Substitutions in a minibinder against a Nitratireductor outer membrane lipoprotein

The target was an outer membrane lipoprotein from Nitratireductor, or possibly one domain of it. The site comprised a face of beta strands and the adjoining loops, and the binder was a helical protein of 76 residues.

Target sequence: MPDGGGQRAARQTGVEGQWMGTDGVAVSTLQGGRFSSRAVETGEVLTEGSYSHRGAQTIDLSFYSLKSQRQTSATCLLASSDRMNCTLANGTNFVLTRTSGVS

Starting binder sequence: SNADEALEIAGYFARFQALYGDLDDAKRASPEDRREIIRILKRILRRLEAALGGPNRAMAERLIREVREDLRELEQ

A model of the two together, with the target as the first chain:
């Protein structure tokens, strides 16, 4: 966490930071290769996992859901600085939008 | 916008399941977790229903059926 080279890590990877589904169910945090998600309403940790880059704008997610007790994977494309279009291993899609907390 | 909305709509249910599990997981959840799951599914249902007047109506209708079916099973 000390190597927060903020000007580089956050902008060059494009994926680091906090992300939320458009329905507001969970906030996902991507930082330093780690992936986790917490429920917005309860603060409960929902997933633990990691991500790795497949390309400059593409990551592979691998995470364990504490609720379902299943391992899941997804590939996400950084479609813009604030949007990732993701596909679960079963072929279904979802969207993550960056939540900078700027309110 | 229409394509972005389609991805968002498709994702409401799929992302929920990746985080909270499928119907079988919800059925075995504690009463407290089940209430949370039902509340989230109802929020998802409302968002899908709002899309019925737009270009993604067919997808919304299909997903509404799935979400309503899950709610019916969870609420008895």
């Amino acid at each position: 966490m000390p190597d927060g080279g903020g000007q580089r890590a956050a902008r060059q990877t494009g994926v680091e930071g906090q992300w939320m589904g458009t329905d507001g169910v969970a906030v996902s945090t991507l930082q330093g290769g780690r992936f986790s998600s917490r429920a917005v309403e309860t603060g409960e940790v929902l997933t633990e996992g990691s991500y790795s880059h497949r390309g400059a704008q593409t990551i592979d997610l691998s995470f364990y859901s504490l609720k379902s007790q299943r391992q899941t994977s997804a590939t996400c494309l950084l479609a813009s600085s604030d949007r990732m279009n993701c596909t679960l291993a079963n072929g279904t899609n979802f969207v993550l939008t960056r939540t900078s907390g700027v309110s | 916008s229409n394509a972005d909305e389609a991805l968002e709509i498709a994702g409401y249910f799929a992302r929920f399941q990746a985080l909270y599990g499928d119907l079988d997981d919800a059925k075995r959840a504690s009463p407290e977790d089940r209430r949370e799951i039902i509340r989230i599914l109802k929020r998802i249902l409302r968002r899908l229903e709002a899309a019925l007047g737009g270009p993604n109506r067919a997808m919304a209708e299909r997903l509404i059926r799935e979400v309503r079916e899950d709610l019916r099973e969870l609420e008895q």

All structures and binding effects described here were computed and would need confirming by experiment. Each step modified the incumbent, the best design up to that point. Target residues are labelled as such; all others belong to the binder.

Step 1. Aspartate was placed at loop residue Gly21, which grazed target Ser68, and threonine at Asp25 in helix 2, which touched the same serine and formed a salt bridge with target Arg70. Against the target, this form was predicted to perform far worse than the incumbent. No reliable pose emerged. Lost loop flexibility or lost charge pairing may have contributed.

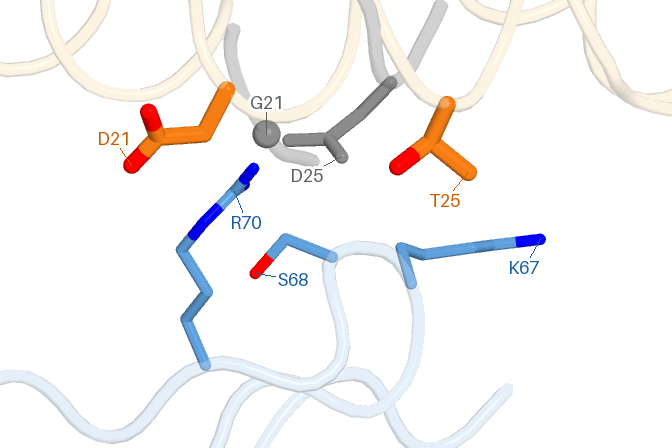
Aspartate for Gly21 and threonine for Asp25, overlaid on the incumbent's pose, with old side chains gray, new ones orange and target Lys67, Ser68 and Arg70 blue. Here and below, any dashes link polar atoms that lie close in one sampled model; the text counts only contacts that most of the models share.

Step 2. Helix 1 received threonine in place of Tyr12, which lay against target Thr22 and Asp23, and glycine in place of Leu19, which touched target Leu46 and hydrogen-bonded through its backbone to target Ser65. The pair was predicted to reduce affinity sharply. Of those contacts, only the ones to target Asp23 and Ser65 survived. The smaller residues probably buried less surface, and glycine may have loosened the helix.

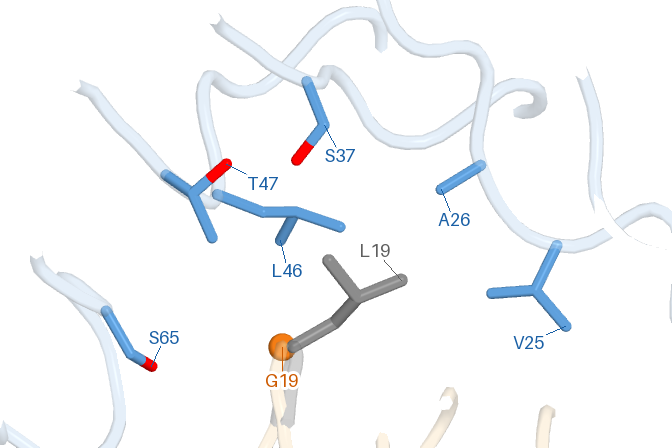
Glycine for Leu19, near target Val25, Leu46 and Ser65.

Step 3. Arginine replaced Leu19, the neighbour of target Leu46 and Ser65, and glutamine replaced Glu36 in helix 3, which sat near the like-charged target Glu44. After these substitutions, the binder showed a large loss in computed affinity. It could not be placed with confidence, plausibly because arginine brought a charge into a hydrophobic patch.

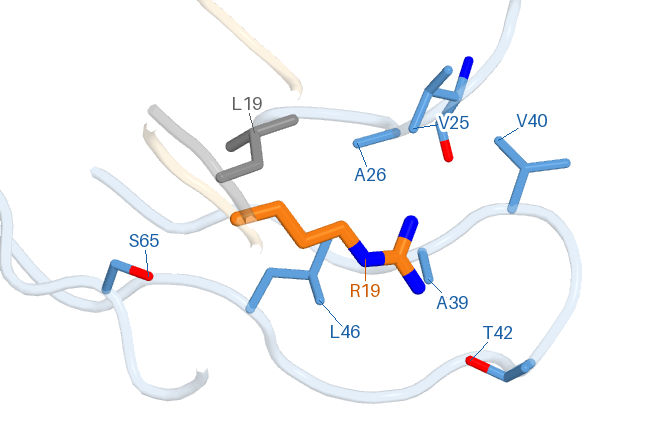
Arginine for Leu19, overlaid on the incumbent's pose near target Val25 and Leu46.

Step 4. Serine replaced Asp25, the partner of target Ser68 and Arg70, and asparagine replaced Arg47 in helix 3, which rested on target Asp23. The modelled binder engaged the target far less tightly than the incumbent did. Ser25 made no stable contact and Asn47 only brushed target Asp23, suggesting that these short, neutral residues could not sustain the charged periphery.

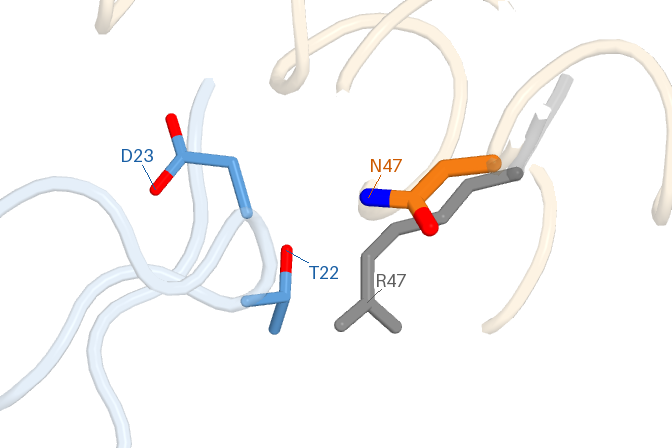
Asparagine for Arg47, near target Thr22 and Asp23.

Step 5. In helix 1, aspartate replaced Ala18, which touched target Leu88, and phenylalanine replaced Tyr20, which lay against target Val25, Leu46 and Lys67. The pair pushed predicted binding steeply downward. No dependable pose resulted. A carboxylate beside leucine was a likely cost, although the missing tyrosine hydroxyl could also have mattered.

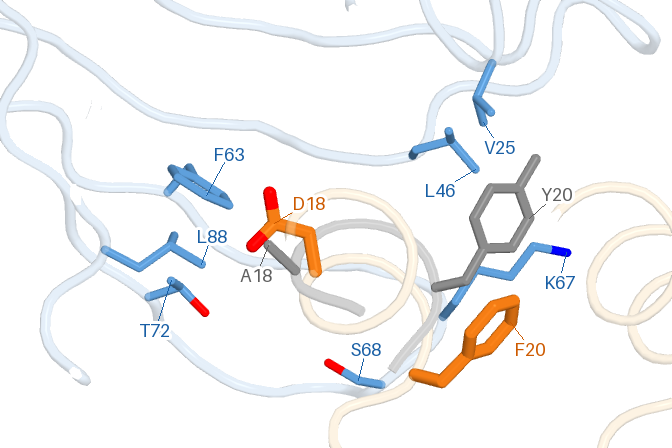
Aspartate for Ala18 and phenylalanine for Tyr20, overlaid on the incumbent's pose near target Leu46, Lys67 and Leu88.

Step 6. Leucine was tried in place of Gly21, which skimmed target Ser68, with histidine in place of Asp25, the partner of target Ser68 and Arg70. This form performed far worse than the incumbent in the prediction. Its placement was uncertain; as in step 1, the loss of either the flexible glycine or the acid could have been responsible.

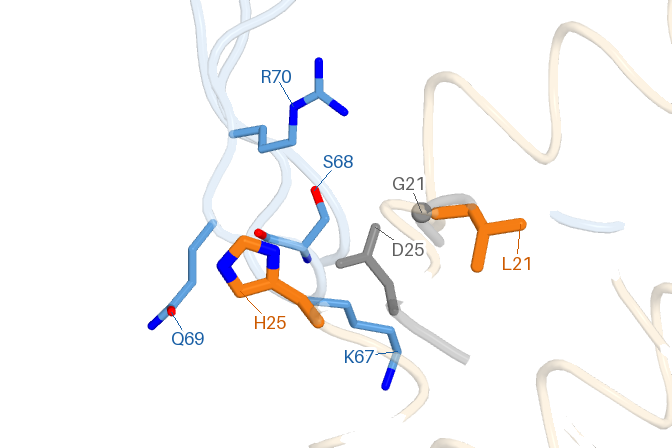
Leucine for Gly21 and histidine for Asp25, near target Ser68 and Arg70.

Step 7. Isoleucine alone was introduced in place of Ala18, which touched target Leu88. Compared with the incumbent, it was predicted to reduce affinity. Ile18 added target Phe63 and a backbone hydrogen bond to target Ser65, but the pose shifted. Helix 1 gained contacts with target Val25, Phe94 and Val95, while Asp4 lost its salt bridge to target Arg83 and Glu8 left target Thr22. In this background, the losses apparently outweighed the added packing.

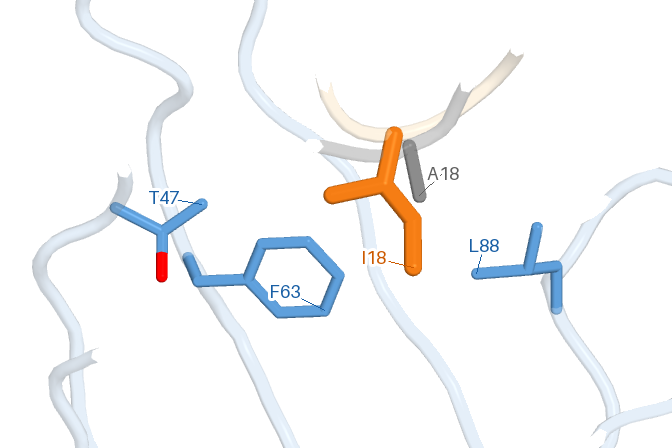
Isoleucine for Ala18, near target Thr47, Phe63 and Leu88.

Step 8. Leucine replaced Ala14 in helix 1, which lightly touched target Leu88, Thr92 and Asn93. Afterward, the binder showed a large predicted loss in affinity. No trustworthy pose was found, perhaps because the helix lay too close to the strands here to admit a bulky side chain.

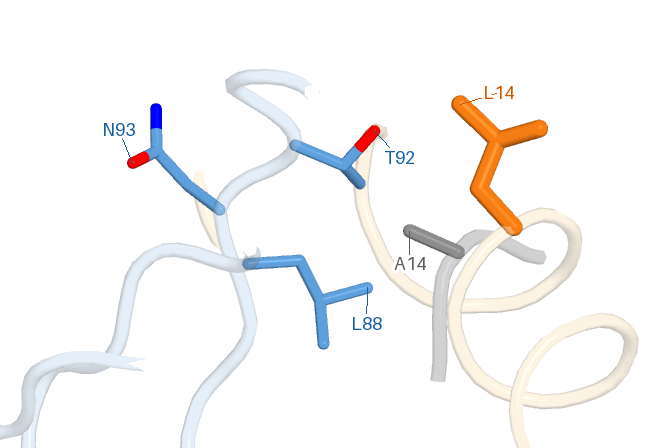
Leucine for Ala14, near target Leu88, Thr92 and Asn93.

Step 9. In helix 1, isoleucine replaced Leu7, which touched target Asn85 and Asn93, and glutamine replaced Arg15, which touched target Gly21 and Phe94 and paired with target Asp23. The modelled binder engaged the target about as tightly as the incumbent, which was retained. Ile7 moved to target Val95, while Gln15 kept target Phe94 and hydrogen-bonded to target Thr22, possibly offsetting the lost salt bridge.

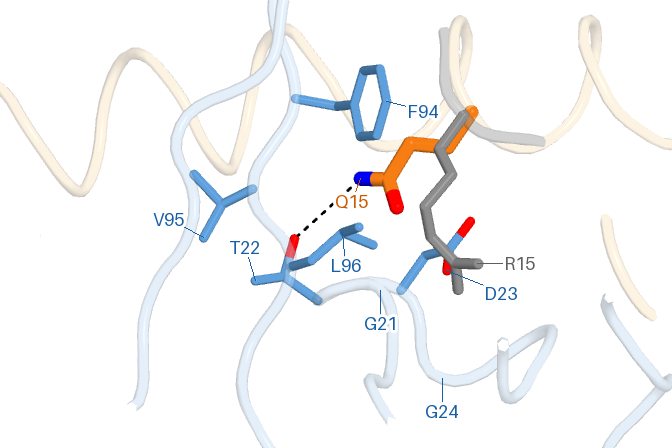
Glutamine for Arg15, near target Thr22, Asp23 and Phe94.

Step 10. Glutamate replaced both Asp4 in helix 1, held to target Arg83 by packing, a salt bridge and a backbone hydrogen bond, and Asp25, beside target Ser68 and Arg70. Together they pushed computed binding far downward. Glu25 kept its contacts, whereas Glu4 kept only the packing. Charge was unchanged, so side-chain length probably mattered, most visibly at position 4.

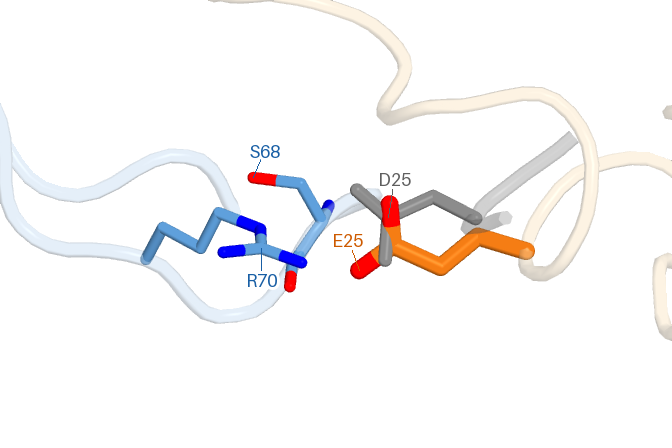
Glutamate for Asp25, near target Ser68 and Arg70.

Step 11. Arginine replaced Glu36, near target Glu44, and isoleucine replaced Val67 in helix 4, which had no persistent target contact. This form was predicted to perform better than the incumbent, and both substitutions were carried forward. Arg36 formed a salt bridge with target Glu41, while Ile67 stayed off the interface. Exchanging repulsion for attraction was a plausible explanation, but neither substitution was tested alone.

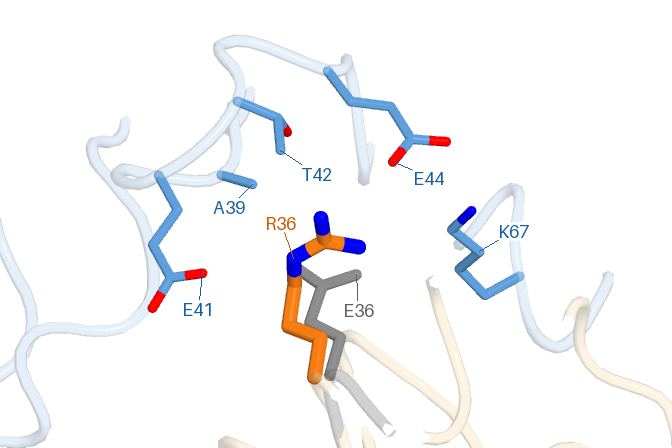
Arginine for Glu36, near target Glu41 and Glu44.

Step 12. Arginine replaced Leu19, now contacting target Val25 and Ser65, and serine replaced Asp25, which lay against target Ser68. The pair was expected to reduce affinity greatly. The complex had no well-defined pose. Each substitution had already appeared in an unfavourable pair, so either could have contributed.

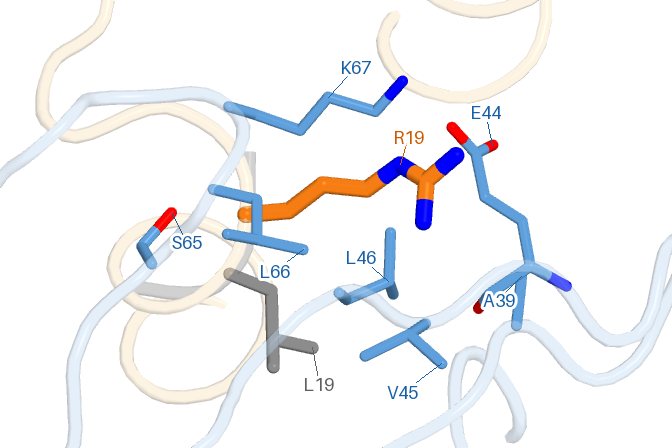
Arginine for Leu19, overlaid on the incumbent's pose near target Leu46 and Ser65.

Step 13. Helix 3 received leucine in place of Ile40, which touched target Val25, and histidine in place of Arg43, which hydrogen-bonded to the backbone of target Asp23. The binder then showed a large loss in modelled affinity. No reliable pose remained. Histidine may have been too short for that bond, or leucine poorly shaped for the valine.

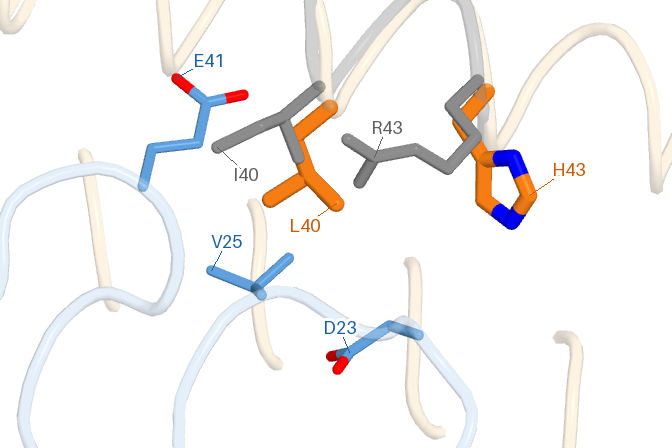
Leucine for Ile40 and histidine for Arg43, overlaid on the incumbent's pose near target Asp23, Val25 and Glu41.

Step 14. In helix 1, leucine replaced both Tyr12, then resting on target Thr22, and Phe16, which grazed target Asp23. The binder bearing both was predicted to engage the target more tightly, and it became the incumbent. Leu12 touched target Asp23, Leu16 made no lasting contact, and Leu19 regained target Leu46 as Tyr20 left target Val25. Removing aromatic bulk may have let the helix settle better.

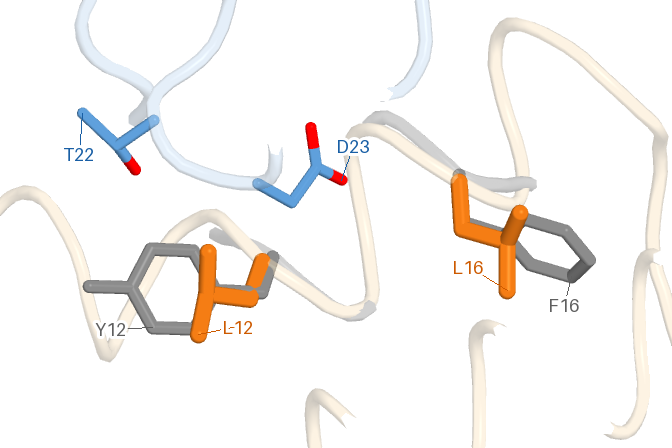
Leucine for Tyr12 and Phe16, near target Thr22 and Asp23.

Step 15. Isoleucine was again tried in place of Ala18, which now touched target Phe63. It pushed predicted binding upward and was carried forward. Ile18 contacted target Phe63 and Leu88 and took over the backbone hydrogen bond to target Ser65 from Leu19. Leu19 gained target Val25, and Glu8 bonded to target Thr22 and Arg83. The contrast with step 7 suggested that the intervening substitutions let the binder accommodate the larger residue.

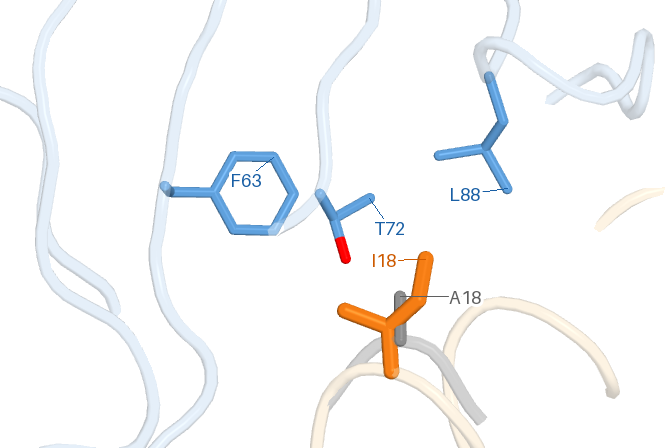
Isoleucine for Ala18, near target Phe63, Thr72 and Leu88.

Step 16. In helix 3, asparagine replaced Asp33, which paired with target Lys67 near target Glu44, and valine replaced Arg43, the hydrogen-bond donor to the backbone of target Asp23. This form was computed to perform far worse than the incumbent. It could not be positioned reliably; losing those polar links presumably outweighed any relief of repulsion.

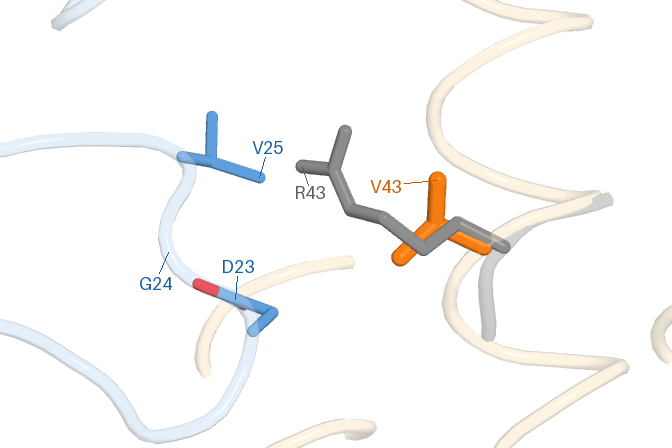
Valine for Arg43, overlaid on the incumbent's pose near target Asp23, Gly24 and Val25.

Step 17. Tyrosine replaced Leu19, which sat against target Val25, Ala26 and Leu46, and asparagine replaced Arg36, the partner of target Glu41. The pair was predicted to reduce affinity markedly. Tyr19 added target Thr47, but Asn36 merely brushed target Glu41 and Thr42. Glu8 lost its hydrogen bond to target Thr22, Tyr20 left target Val25, and Asp22 lost a salt bridge to target Arg70. Crowding by the ring, the missing charge, or both could have been responsible.

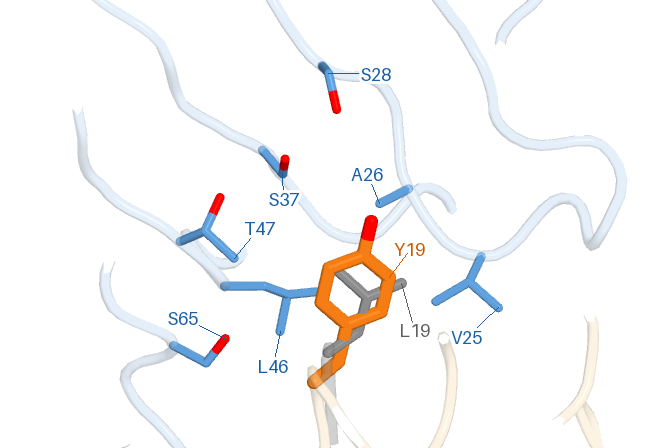
Tyrosine for Leu19, near target Val25, Ala26, Leu46 and Thr47.

Step 18. Phenylalanine was restored in place of Leu16, which had no stable target contact. After this substitution, the binder showed a predicted loss in affinity relative to the incumbent. Phe16 made no stable contact either, but Arg15 lost its salt bridge to target Asp23, suggesting that leucine helped indirectly by letting the neighbouring arginine reach its partner.

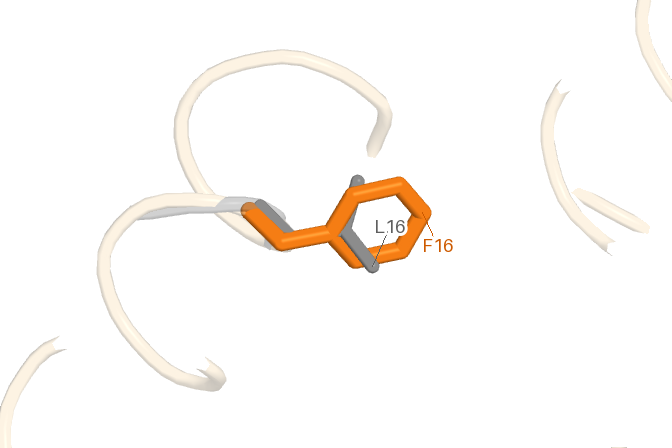
Phenylalanine for Leu16, with no target residue close enough to draw.

The best design came from step 15 and was predicted to bind far better than the starting design. It carried the new residues Leu12, Leu16, Ile18, Arg36 and Ile67.

Final binder sequence: SNADEALEIAGLFARLQILYGDLDDAKRASPEDRRRIIRILKRILRRLEAALGGPNRAMAERLIREIREDLRELEQ

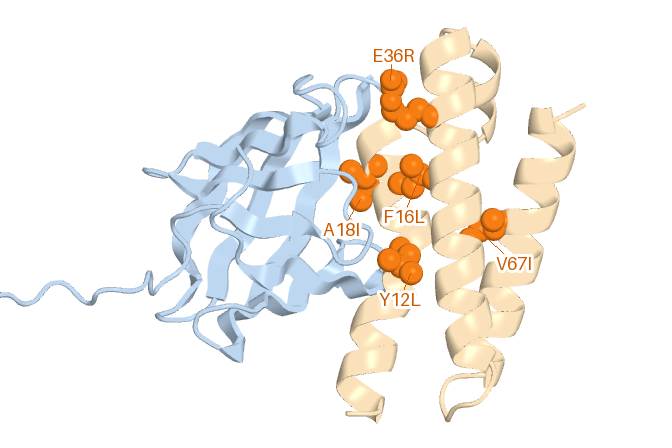
The final complex, with the target pale blue, the binder pale orange and the substituted side chains as orange spheres.

The predictions favoured a hydrophobic centre, with Ile18 against target Phe63 and Leu88, and Leu19, Tyr20 and Ile40 over the patch containing target Val25 and Leu46. Isoleucine at position 18 helped only after other substitutions, and leucine was preferred to phenylalanine at position 16 despite making no lasting contact. Leu12 covered target Thr22 and Asp23. Small residues appeared to suit the close approach of helix 1, at Ala14 and at Gly11, whose backbone bonded to that of target Asn93.

Around this centre, the favoured design matched the target's charges. Asp4 and Glu8 met target Arg83, Asp22 and Asp25 met target Arg70, and Asp33 met target Lys67. Arg36 and Arg39 paired with target Glu41, while Arg15 and Arg43 engaged target Asp23, although glutamine at position 15 was tolerated alongside Ile7. The predictions disfavoured bulk at position 14. They also disfavoured variants with an acid at position 18, with glycine, arginine or tyrosine at position 19, or with replacements for Asp4, Gly21, Asp25 or Arg43, though these were tested only in pairs and their individual costs remained uncertain.